Substitutions in a minibinder directed at the C-terminal tail of OsmC

A phenylalanine near the C-terminus of the bacterial protein OsmC offers a large aromatic surface to a binder. It lies in a loop-like tail, next to strands that present mostly polar side chains. The starting design, a helical minibinder of 64 residues, spans both tail and strands. All structures and changes in binding described here are computed, and none has been measured.

Target sequence: MKIFYHTSATATGGRDGHTRVDDGSIGFDLVGFQNESGKVGTNPEQLFAMGYAACFDSAMNHVAPTLNLKPTKSSTTVGVGIGQKPDGAFGLDLDITITVEGLSLEDAKTLINKAHEVCPYSNATRGNVDVRLHVNVIQSFDL

Starting binder sequence: SIKLTKEQKEFLKSLDEEGLEAVRDAWMEGVTKMSAEQGGPVTEEQQQEFFDAMLKAMIKAAKQ

At the outset, the binder's Ile2, Leu4, Leu12, Leu20, Arg24, Trp27 and Phe51 surround that phenylalanine, the target's Phe141. The binder's second helix also crosses the strands, while its third helix hydrogen bonds to the beginning of the tail. Each trial alters the best design so far and is judged against it.

The first trial, W27M+M28H, changes neighbouring residues in the second helix. Trp27 packs against the target's Ile138 and Phe141 and hydrogen bonds to the Gln139 backbone, while Met28 covers target residues Lys73 to Ser75, Thr99 to Glu101, and Ile138. The variant is predicted to bind more tightly than the starting design, and both substitutions are carried forward. Met27 only grazes Ile138, but His28 keeps much of the strand packing and adds hydrogen bonds to Ser75 and Glu101, and the binder's Val23 now reaches Phe141. A polar ring plausibly suits this polar patch, although neither substitution can be credited alone.

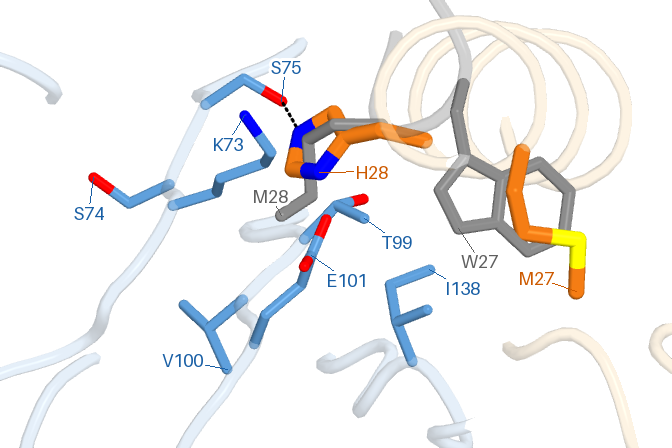
W27M+M28H near the target's Lys73, Ser75, Thr99, Glu101 and Ile138, with old side chains in gray, new ones in orange and target residues in blue. These views use one predicted model apiece and draw its polar contacts as dashes; the text follows the consensus of the predictions, so the two can differ.

H28Y replaces that histidine, which rests on the target's Lys73, Ser74, Ser75 and Thr99, with a larger ring. The prediction is neither gain nor loss, so His28 stays. Tyrosine gives up the bond to Glu101 but packs on Ile138 and hydrogen bonds to Ser75 and the strand backbone. One set of polar contacts can apparently stand in for another here.

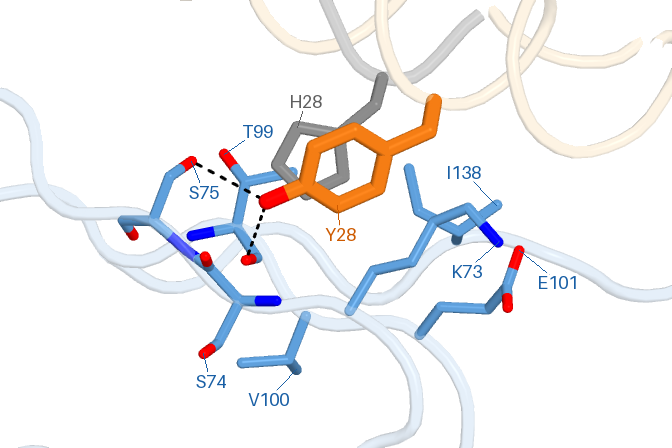
H28Y among the target's Lys73, Ser74, Ser75, Thr99, Glu101 and Ile138.

S1D+E21D alters the binder's Ser1, whose backbone hydrogen bonds to the target's Gln139, and Glu21, which forms a salt bridge with the target's Lys73. Predicted affinity is maintained, and the pair is not adopted. Asp1 keeps the backbone bond and adds one to Ser140, but lies close to the like charge of Asp142. The shorter Asp21 has no lasting contact. These effects may cancel, or each may be small.

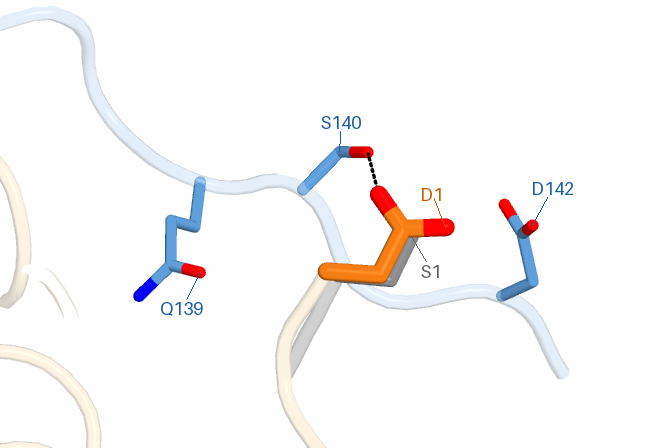
S1D beside the target's Gln139, Ser140 and Asp142.

H28S+F51L shrinks both His28, on the target's strands, and Phe51, which packs against the target's Phe141. The pair is predicted to be very harmful to binding and is discarded. Leu51 still meets Phe141, but Ser28 makes only glancing contact with the strands. Backbone hydrogen bonds from the binder's Ile2 and Glu44 to the tail also disappear. Lost coverage of the strands is a likely cause, though a contribution from Leu51 cannot be excluded.

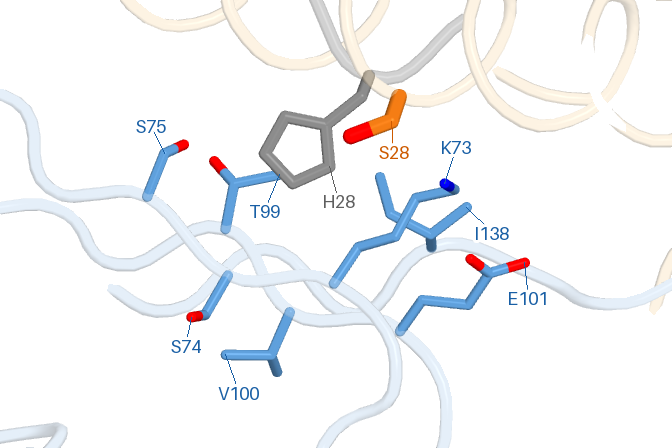
H28S facing the target's Lys73, Ser75, Thr99, Glu101 and Ile138.

Q47R changes a glutamine in the third helix that hydrogen bonds to the backbone of the target's Val137 and Gln139. With this substitution the binder is expected to rank below the best design so far, and Gln47 is retained. Arginine scarcely reaches Val137, and the binder's Ile2 loses its backbone bond to Ser140 along with some packing. Glutamine's amide can both donate and accept hydrogen bonds, which probably fits an exposed backbone better than a longer group that only donates.

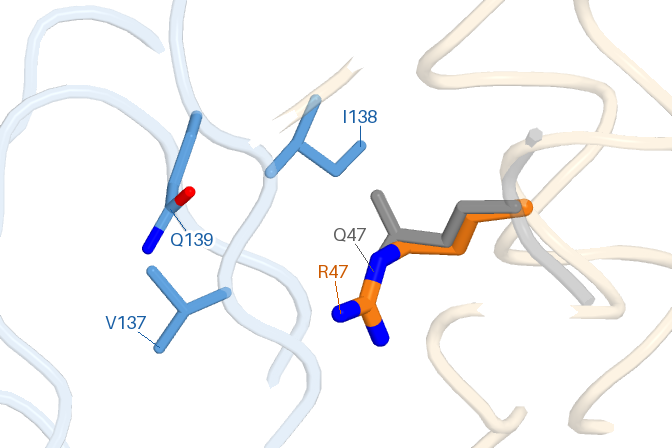
Q47R beside the target's Val137, Ile138 and Gln139.

D25N removes the charge from the binder's Asp25, a salt-bridge partner of the target's Lys73. The modelled complex is about as tight as that of the best design so far, which is left unchanged. Asn25 hydrogen bonds to the same lysine, suggesting that a neutral polar partner suffices.

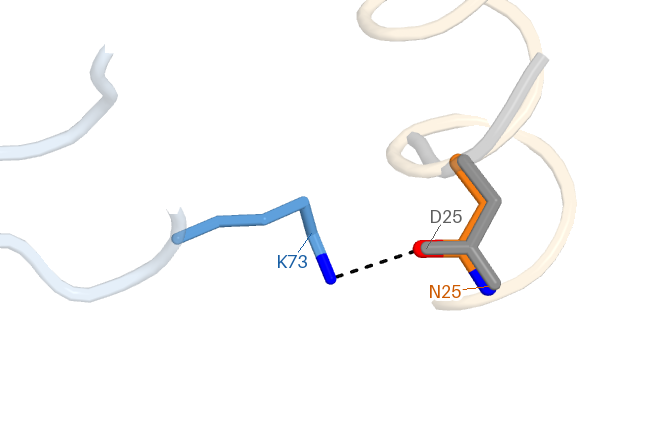
D25N next to the target's Lys73.

S35H enlarges a serine in the second helix that hydrogen bonds to the target's Asn136. The variant is predicted to bind far worse and is dropped. His35 keeps a bond to Asn136 and gains both packing and a hydrogen bond with Thr97, so the contacts do not explain the loss. The ring may be awkward to accommodate in a space suited to serine.

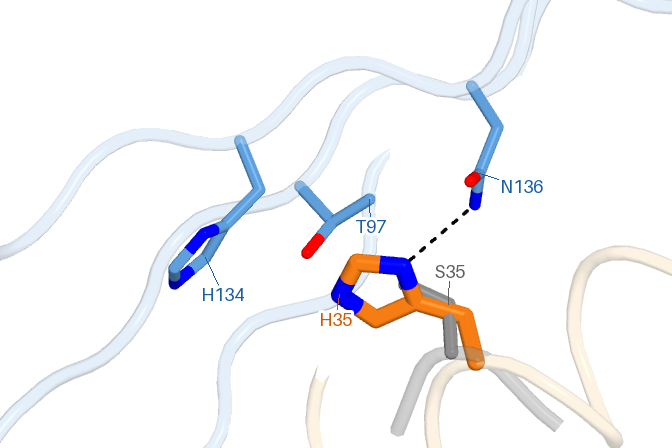
S35H near the target's Thr97, His134 and Asn136.

I2M changes an isoleucine in the binder's N-terminal loop that packs along the target's Gln139, Ser140 and Phe141 and pairs with the Ser140 backbone. Predicted affinity increases, and Met2 joins the best design so far. Methionine preserves the backbone pairing and the packing on Gln139 and Phe141. Elsewhere, the binder's His28 gains contact with Ile138 and its Val31 with Thr99, while Ser1 loses its bond to Gln139. A flexible, unbranched side chain may let the binder settle better, but the local contacts show no obvious gain.

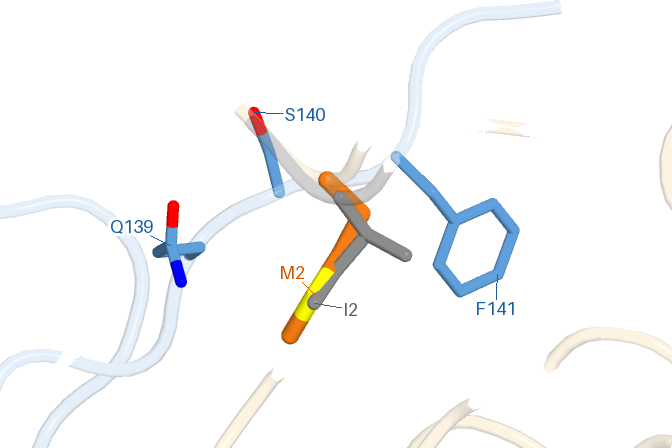
I2M alongside the target's Gln139, Ser140 and Phe141.

H28L puts a purely hydrophobic side chain in place of the histidine that packs on the strands and hydrogen bonds to the target's Ser75 and Glu101. The change is computed to be inconsequential for binding, so His28 remains. Leucine forms neither bond but still covers Lys73, Ser74, Thr99 and Ile138, and the binder's Arg24 now packs on Lys73 and Glu101. Together with the tyrosine result, this suggests that filling the patch matters more than any particular hydrogen bond.

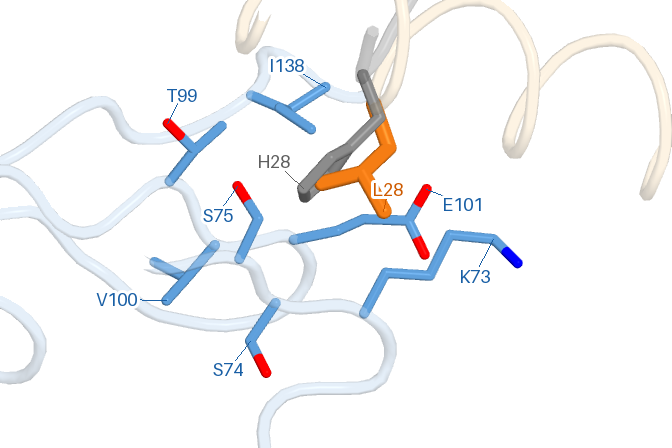
H28L among the target's Lys73, Ser74, Ser75, Thr99, Glu101 and Ile138.

E44P acts near the start of the third helix, where Glu44 packs on the target's Gln139 and hydrogen bonds to it through the main chain. The variant is expected to rank alongside the best design so far and is not taken up. Proline loses the packing but keeps the bond. Since proline is often tolerated in the first turn of a helix, it probably leaves the useful backbone geometry intact.

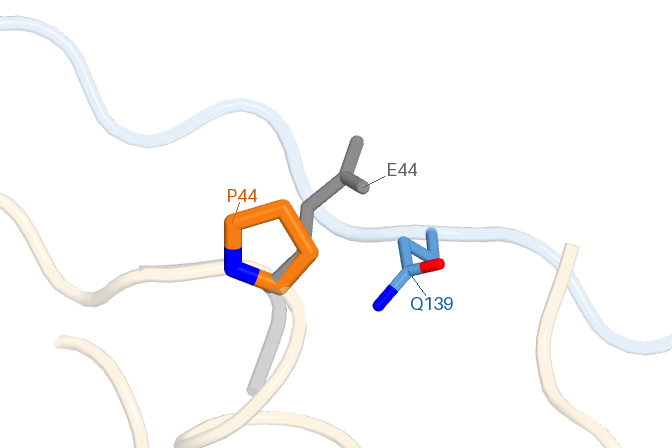
E44P beside the target's Gln139.

H28D places a short acidic side chain where the binder's histidine spans the target's Lys73, Ser75, Thr99, Glu101 and Ile138. The predicted complex is much less tight than that of the best design so far, and the substitution is rejected. Asp28 retains only a hydrogen bond to Ser75 and packing on Thr99, and the binder's Val31 and Thr32 stop packing on Thr99. Like serine, aspartate seems too small to cover the patch. It also brings negative charge near Glu101 without forming a salt bridge to Lys73.

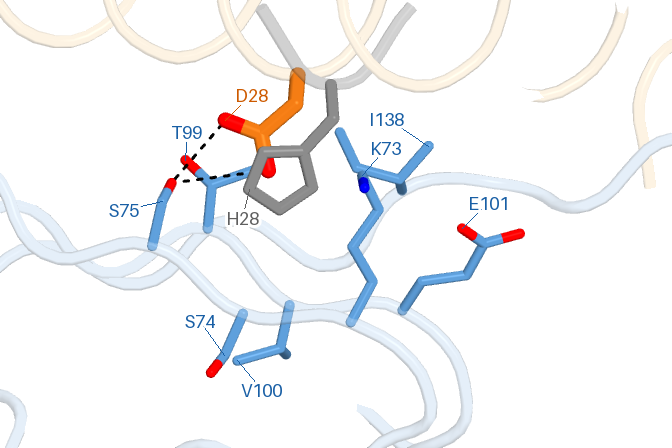
H28D facing the target's Lys73, Ser75, Thr99 and Glu101.

K13T shortens a lysine in the first helix that packs against Leu143, the target's terminal residue. No gain or loss in binding is predicted, and Lys13 is kept. Threonine only brushes Leu143, so this contact appears dispensable, perhaps because the binder's Leu12 and Leu20 also cover that residue.

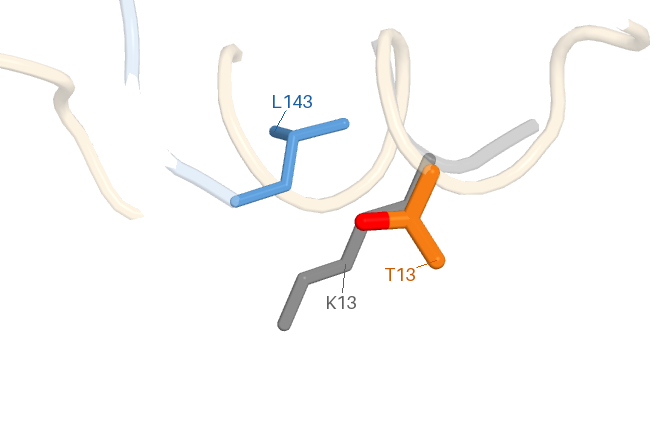
K13T near the target's Leu143.

G39A adds a methyl group in the loop after the second helix, where Gly39 lies at the fringe of the target's Asp95 and His134. Computed affinity holds steady, and the glycine stays. Alanine is just as marginal a contact, consistent with a position at the rim of the interface.

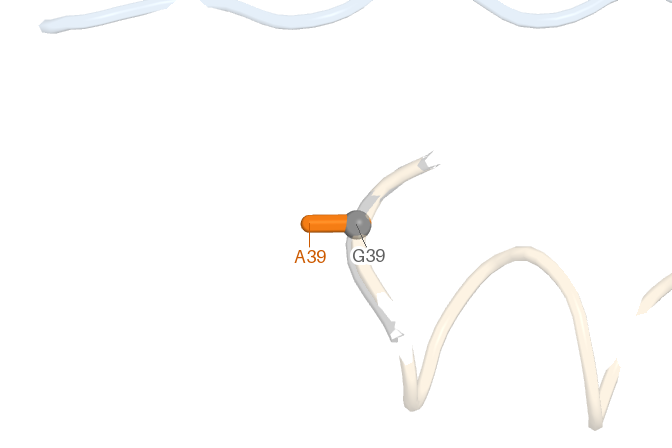
G39A in the binder, with no target residue close enough to be drawn.

V42H alters the same loop, at a valine that packs on the target's Asn136 and hydrogen bonds to it through the backbone. The effect on predicted binding is severely harmful, so Val42 is retained. Histidine preserves the bond but loses the packing, and the binder's Thr32 trades packing on Thr99 for a bond to Ser75. Yet Val42 also loses its packing in the neutral H28L and K13T variants, so that alone is an inadequate explanation. The larger, polar ring may disturb how the loop sits.

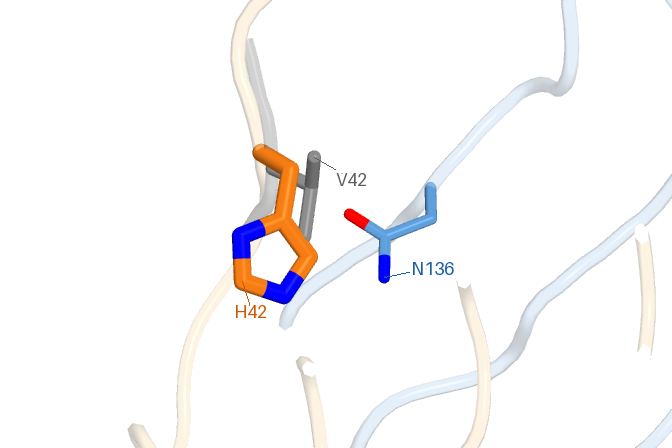
V42H beside the target's Asn136.

A36V enlarges an alanine late in the second helix that lies almost out of reach of the target's Thr77. With it, the binder is predicted to rank above the best design so far, and Val36 is carried forward. Valine packs on both Thr77 and Thr97, and the binder's Thr32 gains a hydrogen bond to Thr99. The added methyl groups probably fill a gap against the threonines, whose own methyl groups offer nonpolar surface. This seems to outweigh losses elsewhere, including the salt bridge from the binder's Glu21 to Lys73.

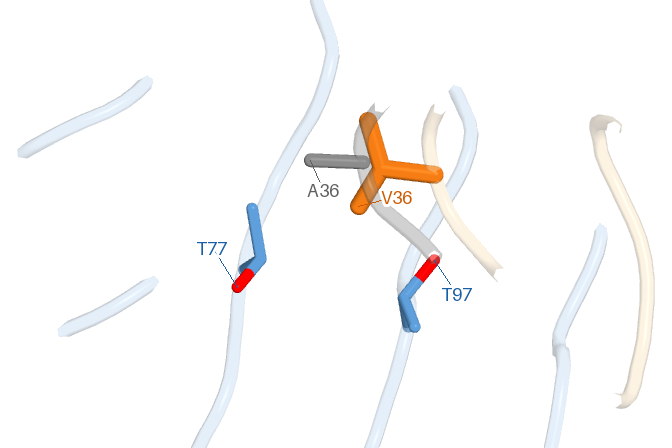
A36V against the target's Thr77 and Thr97.

F51W enlarges the ring that the binder's third helix sets against the target's Phe141. The modelled complex is as tight as that of the best design so far, so Phe51 stays. Tryptophan packs on Phe141, but the binder's Leu20 and Val23 no longer do. The extra bulk appears to redistribute the packing without improving it.

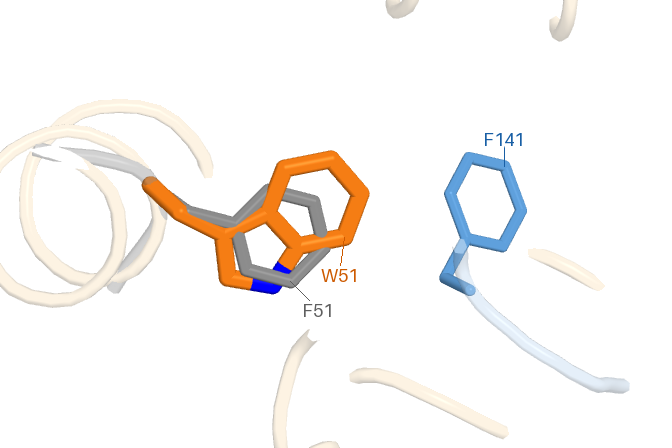
F51W against the target's Phe141.

L4F+L12Q changes the binder's Leu4, which touches the target's Phe141, and Leu12, which touches both Phe141 and Leu143. The variant is predicted to bind worse and is set aside. Phe4 reaches both target residues, whereas Gln12 meets only Phe141. Farther away, the binder's His28 loses contact with Ser74 and Ser75, while its Glu21 and Arg24 form salt bridges to Lys73 and Glu101. A polar amide in a hydrophobic cluster is a plausible liability, but crowding by Phe4 could also be responsible.

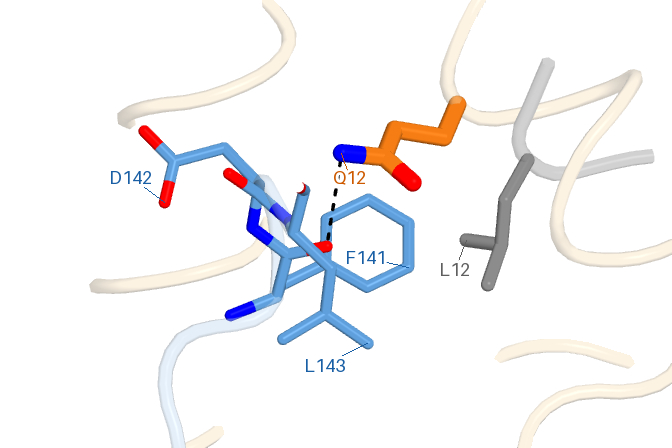
L12Q near the target's Phe141, Asp142 and Leu143.

The best design overall carries I2M+W27M+M28H+A36V. It is predicted to bind far better than the starting design, and its interface is modelled with confidence.

Final binder sequence: SMKLTKEQKEFLKSLDEEGLEAVRDAMHEGVTKMSVEQGGPVTEEQQQEFFDAMLKAMIKAAKQ

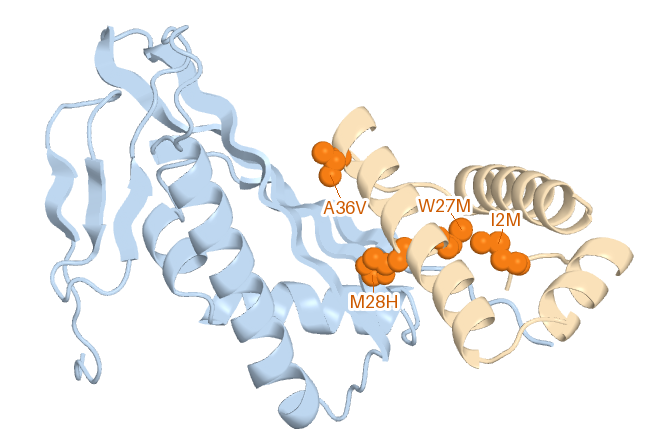
The whole final complex, with the target in pale blue, the binder in pale orange and side chains that differ from the start as orange spheres.

On the tail of OsmC, the predictions favor a largely hydrophobic enclosure for Phe141 and Leu143, built from binder positions 2, 4, 12, 20, 23, 24 and 51. Methionine is preferred to isoleucine at position 2, and either phenylalanine or tryptophan serves at 51. They also favor hydrogen bonds along the target's Asn136 to Ser140, supplied by Ser35, Gln47 and the binder's backbone at 2, 42 and 44.

On the strands, the predictions favor a side chain at binder position 28 large enough to cover the patch around the target's Lys73 and Thr99, with histidine, tyrosine and leucine doing equally well. Valine at 36 suits the target's Thr77 and Thr97, whereas salt bridges to Lys73 appear individually optional. The choices to avoid are aspartate at 28, histidine at 35 or 42, and arginine at 47. Serine at 28 and glutamine at 12 are also suspect, although each appears only together with another substitution.